# Reading the interface between a minibinder and a YjcQ family protein

The starting design is a 65-residue minibinder that lays its first and third helices against a largely helical YjcQ family protein from Faecalibaculum rodentium. All structures and binding outcomes here come from computation, not measurement.

Target sequence: MYRKRKGSKSMAKDDYFVLVYKVLSYLYACLKKGKDVTPEMLDRHGPIFQGVPEKYYVYIFRNLIDGKYIKGPFIAEYEDKTEVWKVDESTITPEGISYLMDNSTIEKVKQFLKDIKDVVPGI

Starting binder: QSEEEWEELVQLLIIEFKLYGNPVSKEALEKFIENFTNPNEAFIFAFFALLEAQEEKKKKKKKKQ

Co-folded model of the target and the binder:
């Protein structure tokens, strides 16, 4: 447990459940408001994923697609790289809405934010 | 029971907004959540609001540089 603080801090903006929650929350709000998805928002270098390694970005979208939480984007496999295409065509599915609304999902995000408070006082 | 839940939600959102460089007053969040009866939905739309604020701030920083 010596590096608990470092582990929590390094996961501050890279937490899996927070990243997924941000993506699904954005798509759900766009759907309810009748807004088009902003391509920059979901881009690897956009507000959600800035600082996230490329392989982790792909991993998150692969899980969202494979879990049927979103539709539209697809994984493009090349000889020496993998990319996510049509990210701005992302649409949340009923399965994704159900996941987003699940109390266990929200509690994981709340717990992460509580852990951050303990590690980084005064941010 | 819901009053404690709402207070916890506001405190967590203050942390989230501050972490991403867009601090918000407790009063502003309390006013925002008055529009919701479901805390889960309020949480979702607060994250949406934060993301839009981050996008707007990012555009302004690019223009200043």
């Amino acid at each position: 447990m010596y590096r608990k603080r470092k582990g929590s801090k390094s996961m501050a903006k890279d937490d899996y459940f927070v990243l997924v929650y941000k993506v699904l929350s954005y798509l759900y709000a766009c759907l309810k408001k009748g807004k088009d998805v902003t391509p920059e928002m979901l881009d690897r270098h956009g507000p959600i994923f800035q600082g996230v390694p490329e392989k982790y970005y792909v991993y998150i979208f692969r899980n969202l697609i494979d879990g049927k939480y979103i539709k539209g984007p697809f994984i493009a496999e090349y000889e020496d790289k993998t990319e996510v295409w049509k990210v701005d065509e992302s649409t949340i599915t009923p399965e994704g809405i159900s996941y987003l609304m699940d109390n266990s999902t929200i509690e994981k995000v709340k717990q992460f934010l509580k852990d951050i408070k303990d590690v980084v006082p005064g941010i | 029971q819901s009053e404690e839940e709402w207070e916890e939600l506001v405190q967590l959102l203050i942390i989230e907004f501050k972490l991403y460089g867009n601090p918000v007053s407790k009063e502003a969040l309390e006013k925002f959540i008055e529009n919701f009866t479901n805390p889960n939905e309020a949480f979702i739309f607060a994250f949406f609001a934060l993301l839009e604020a981050q996008e707007e701030k990012k555009k302004k920083k690019k223009k200043k540089q």

From helix 1, the binder's Leu12 and Ile15 rest on the target's stretch from Lys110 to Lys117. From helix 3, Phe43, Ile44, Phe45, Phe47 and Phe48 cover a surface that includes the target's Tyr21 to Lys35. Each trial modifies the best design so far, called the parent, and is compared with it.

## F45H

The binder's Phe45 lies against the target's Tyr28, Ala29, Lys32 and Lys33. What's the binding verdict on F45H?

Unfavorable: predicted binding is much weaker, and the parent stays. No reliable pose emerges to inspect, but a smaller, more polar ring may be a poor cover for alanine and the lysines' hydrocarbon stems.

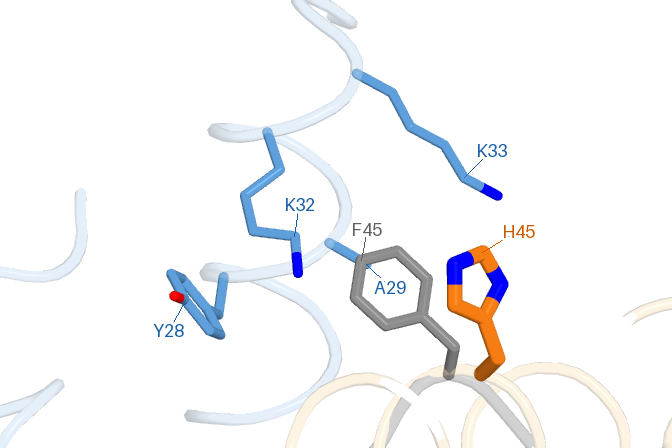
F45H beside the target's Tyr28, Ala29, Lys32 and Lys33, with the old side chain gray, the new one orange and target residues blue. Here and below, any dashes link polar atoms that lie close in one sampled model; the text goes by what most predictions agree on, which may be fewer bonds.

## F48Y

The binder's Phe48 touches the target's Tyr26, Ala29, Lys33 and Lys35. What consequence does F48Y have for binding?

Predicted binding becomes stronger, and this design becomes the parent. Tyrosine keeps the first three contacts. Its hydroxyl may suit this lysine-rich edge, although no new hydrogen bond appears in this model.

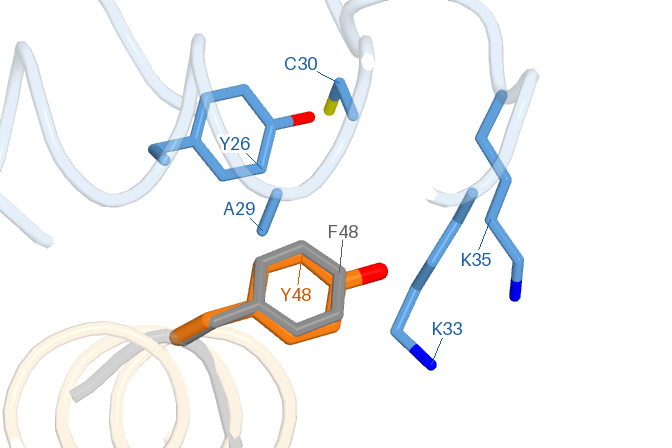
F48Y with the target's Tyr26, Ala29, Lys33 and Lys35.

## N40K

The binder's Asn40 hydrogen-bonds to the target's Asn103 and touches Ile106. Would N40K help or hurt the interaction?

It is predicted to hurt badly and is set aside. Lysine keeps both contacts and adds a hydrogen bond to the target's Met101 backbone, while the binder's Phe43 and Leu51 lose the target's Lys110 and Lys22, respectively. These shifts do not clearly explain so large a loss.

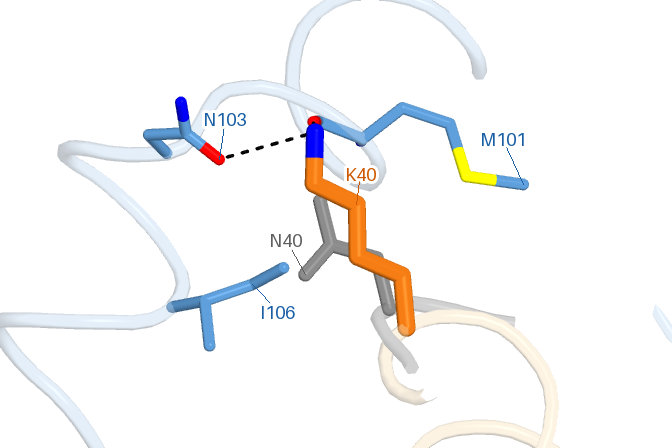
N40K with the target's Met101, Asn103 and Ile106.

## E5I

The binder's Glu5 only grazes the target's Lys110. How does the verdict fall on E5I?

It is unfavorable, with far weaker predicted binding, so the parent stands. Isoleucine makes no lasting target contact. Losing a negative charge near a lysine-rich surface could matter, but the contacts alone cannot account for the drop.

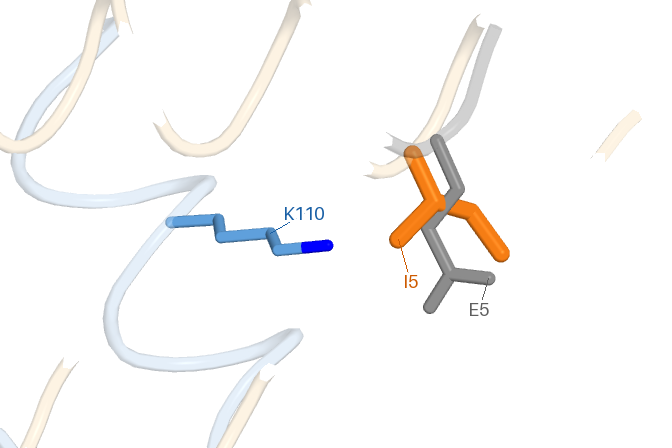
E5I near the target's Lys110.

## I44V

The binder's Ile44 sits against the target's Ser25, Leu100 and Met101, with a backbone hydrogen bond to Tyr21. What does I44V do to binding?

Predicted binding is essentially unchanged, and isoleucine stays. Valine preserves all these contacts, suggesting that a branched hydrophobic side chain one carbon smaller is enough.

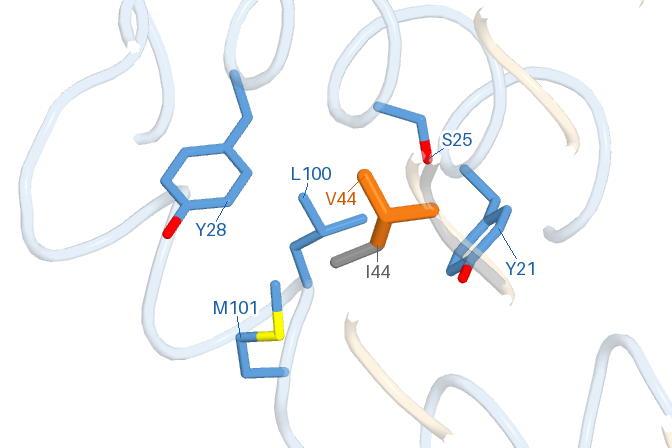
I44V among the target's Tyr21, Ser25, Tyr28, Leu100 and Met101.

## Y20F

In the parent, the binder's Tyr20 just brushes the target's Tyr2 and Lys22. Would Y20F help or hurt?

It hurts greatly in the prediction and is dropped. Phenylalanine settles against the target's Lys13 and Lys22. The missing hydroxyl may matter, since it can hydrogen-bond to Lys22, as Tyr20 does in the starting design, but the parent's slight contacts leave this uncertain.

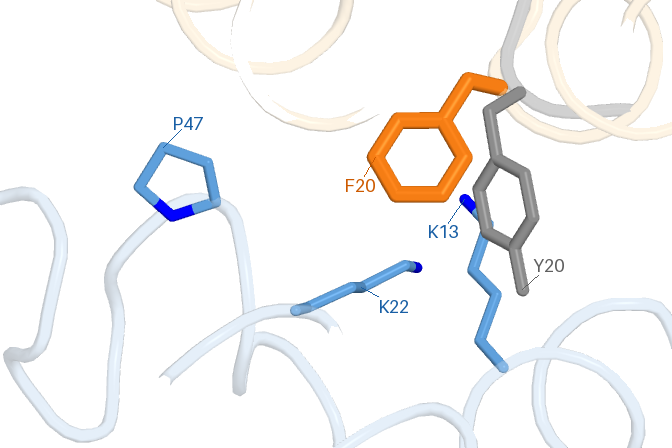
Y20F with the target's Lys13, Lys22 and Pro47.

## N40F

The binder's Asn40 still hydrogen-bonds to the target's Asn103 and touches Ile106. What's the verdict on N40F?

Unfavorable: computed binding is far weaker, and the parent is kept. The ring touches both residues but cannot make the hydrogen bond, and the binder's Phe43, Phe47 and Leu51 each lose a contact. Its bulk may unsettle helix 3.

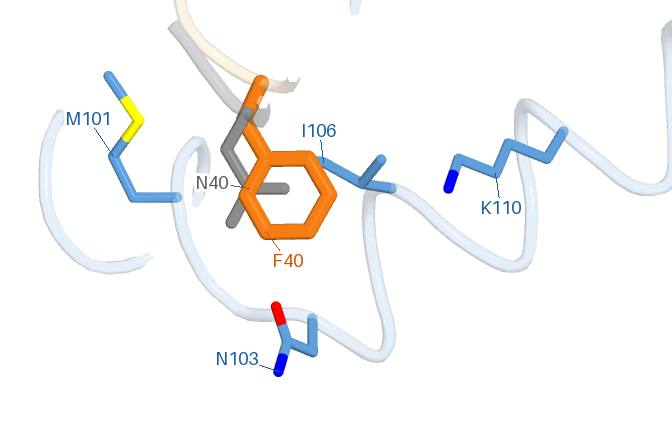
N40F with the target's Met101, Asn103, Ile106 and Lys110.

## L19A

The binder's Leu19 leans on the target's Ile116. What follows for binding from L19A?

Little is predicted to change, so leucine remains. Alanine meets the target's Val120 instead, as does the binder's Lys18. This spot seems not to require a large side chain.

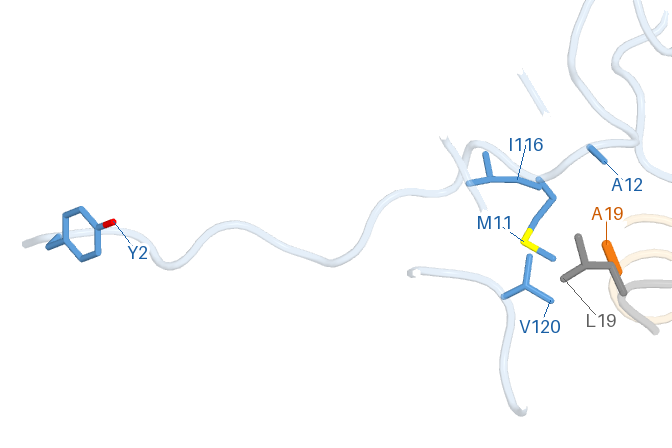
L19A with the target's Met11, Ala12, Ile116 and Val120.

## K58M

The binder's Lys58 hydrogen-bonds to the backbone of the target's His45. Does K58M help or hurt?

It helps, by prediction, and joins F48Y in the parent. Methionine lies against the target's Gly46 and Pro47, and the binder's Glu55 gains a hydrogen bond to the target's Thr38. A flexible, nonpolar chain probably suits this glycine-proline loop better than a charged tip does.

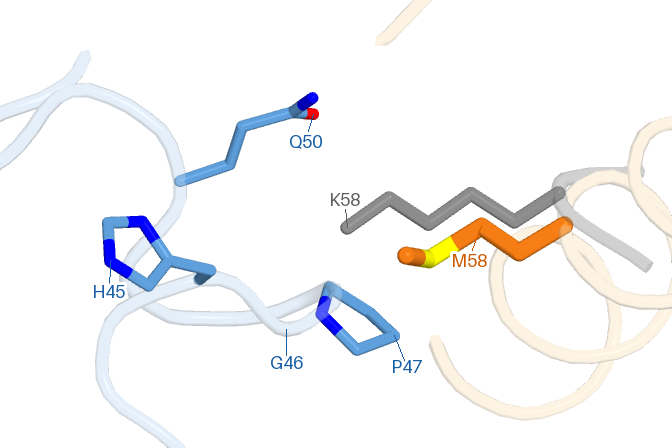
K58M with the target's His45, Gly46, Pro47 and Gln50.

## E3K

The binder's Glu3 has no persistent contact with the target. What verdict does E3K receive?

Indifferent: predicted binding hardly moves, and the parent is retained. Lysine makes no lasting contact either, so the charge reversal is probably too remote to matter.

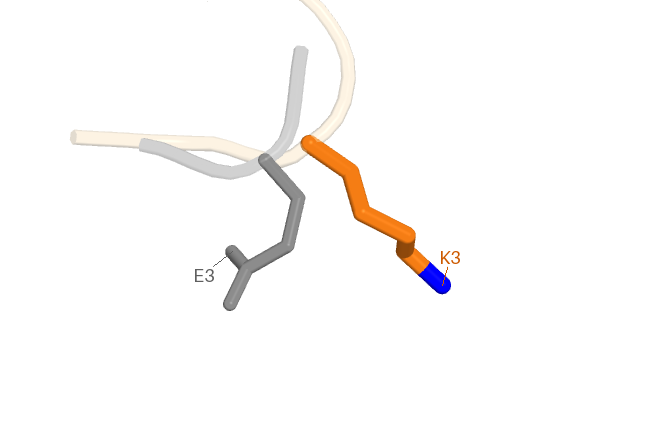
E3K, with no target residue close enough to be drawn.

## N40K alongside Met58

The parent now carries Met58, and its Asn40 still meets the target's Asn103 and Ile106. What consequence does N40K have here?

Essentially none is predicted, and asparagine stays. Lysine again hydrogen-bonds to the target's Asn103 and the Met101 backbone. Similar local contacts accompanied a large loss earlier, so the effect may depend on the rest of the binder or reflect variability in the predictions.

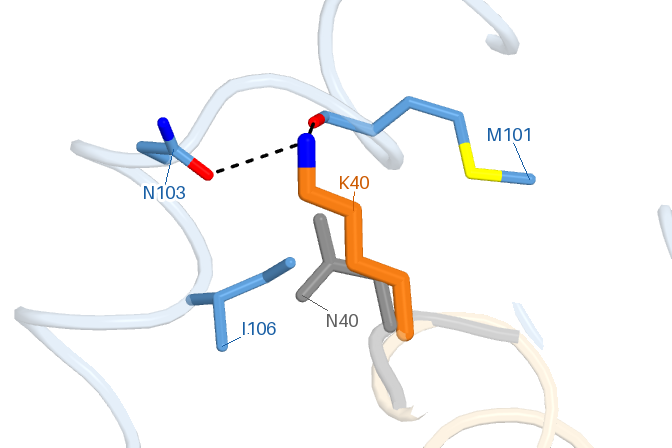
N40K beside the target's Met101, Asn103 and Ile106.

## K18I

The binder's Lys18 hydrogen-bonds to the backbone of the target's Gly122. Would K18I help or hurt?

It is expected to hurt severely and is not kept. Isoleucine touches the target's Ile123 but cannot supply that bond. The end of the target chain appears to prefer a long side chain with a hydrogen-bond donor.

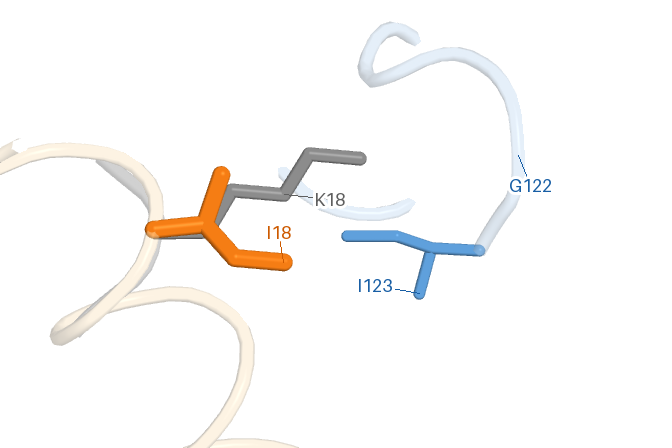
K18I with the target's Gly122 and Ile123.

## F43M/F47V

The binder's Phe43 contacts the target's Tyr21, Ile106, Val109 and Lys110, while Phe47 contacts Tyr21 and Lys22. What's the verdict on F43M/F47V?

Unfavorable: predicted binding is weaker, and both rings stay. Met43 retains only the target's Tyr21 and Val109, while Val47 keeps its neighbors and adds Ser25. Removing two rings may leave this surface underfilled, though neither replacement can be blamed alone.

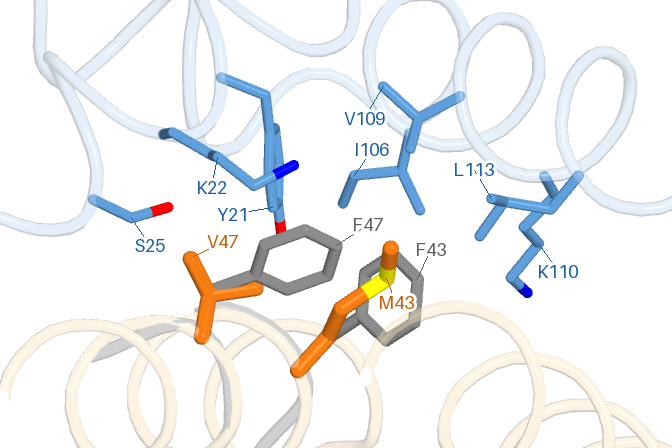
F43M/F47V with the target's Tyr21, Lys22, Ser25, Ile106, Val109 and Lys110.

## F43M/E55W

The binder's Phe43 has the same four neighbors, while Glu55 hydrogen-bonds to the target's Thr38 and touches Met41 and Pro47. How does F43M/E55W affect binding?

Predicted binding stays about level, and the parent is unchanged. Met43 now keeps all four contacts, and Trp55 spreads over the target's Thr38, Glu40, Met41 and Pro47 without the hydrogen bond. Methionine may be tolerated while Phe47 remains, or the two replacements may offset each other.

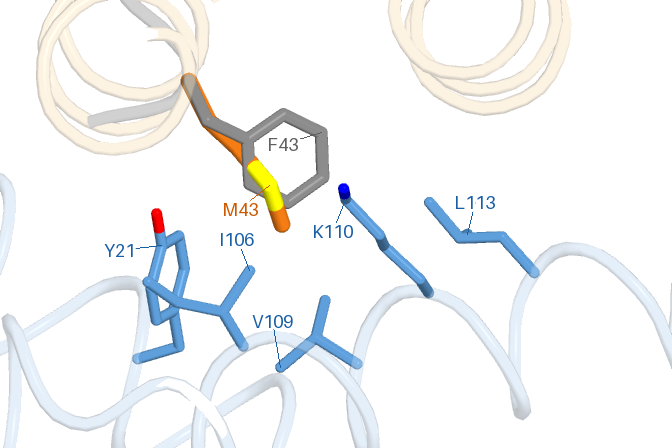
F43M with the target's Tyr21, Ile106, Val109, Lys110 and Leu113.

## L12T

The binder's Leu12 nestles against the target's Lys110, Leu113 and Lys114. Does L12T help or hurt?

It hurts in the prediction, so leucine is retained. Threonine no longer reaches Lys114, and the binder's Glu16 loses its salt bridge to the target's Lys22. A short, polar residue probably covers this nonpolar patch less well, and it is less suited to a helix.

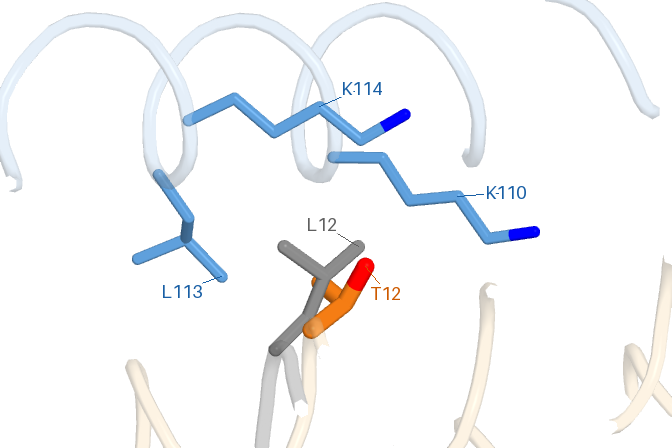
L12T with the target's Lys110, Leu113 and Lys114.

## E16F/N40K

The binder's Glu16 forms a salt bridge with the target's Lys22 and touches Leu113, while Asn40 meets Asn103 and Ile106. What's the verdict on E16F/N40K?

Favorable: predicted binding is stronger, and both replacements are carried forward. Phe16 gives up the salt bridge but stays on Leu113, which the binder's Phe43 now also reaches. Lys40 again adds its bond to the target's Met101 backbone. Since N40K alone is neutral on this parent, tighter hydrophobic packing around Phe16 is a plausible explanation, but E16F is never tested separately.

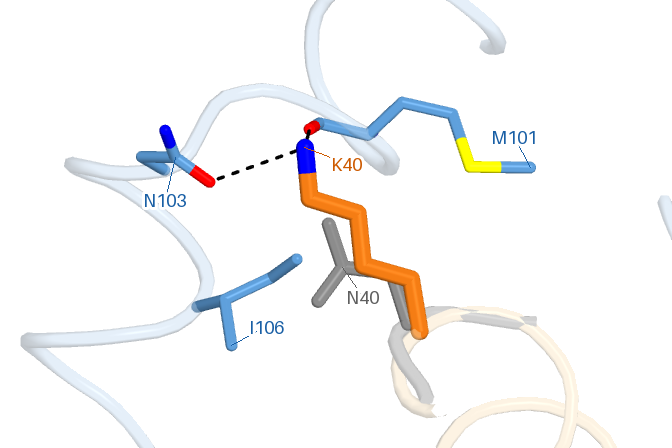
N40K with the target's Met101, Asn103 and Ile106.

## What this target wants from a binder

The best design carries E16F/N40K/F48Y/K58M. Its interface is modelled with confidence, and it is predicted to bind far more strongly than the starting design.

Final binder: QSEEEWEELVQLLIIFFKLYGNPVSKEALEKFIENFTNPKEAFIFAFYALLEAQEEKMKKKKKKQ

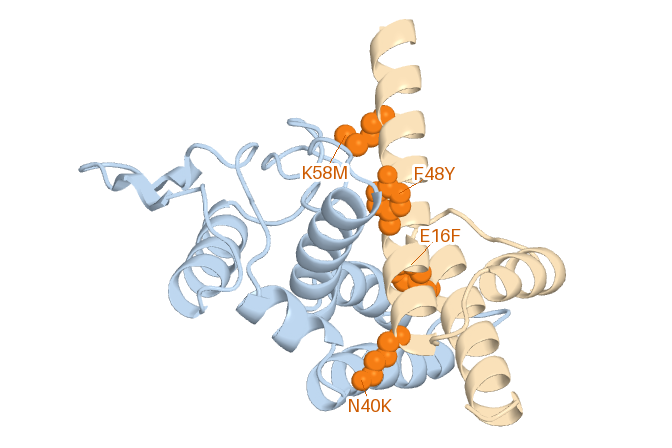
The final complex, with the target pale blue, the binder pale orange and the side chains that differ from the start as orange spheres.

On binder helix 3, the predictions favor a broad hydrophobic face: phenylalanine at 45 over the target's Ala29 and nearby lysines, rings at 43 and 47 around its Tyr21, and isoleucine or valine at 44. They prefer tyrosine at 48, by the target's Lys33 and Lys35, and methionine at 58, on its Gly46 and Pro47.

On helix 1, they favor leucine at 12 and, together with Lys40, phenylalanine at 16, both against the target's Leu113. They also favor keeping the polar groups of the binder's Glu5, Lys18 and Tyr20, even where contacts look slight. Binder positions 3 and 19 appear more forgiving.

The predictions argue against histidine at 45, threonine at 12, phenylalanine at 40, shrinking 43 and 47 together, and making 5, 18 or 20 purely hydrophobic. Lysine at 40 has mixed results and is best judged within each new design.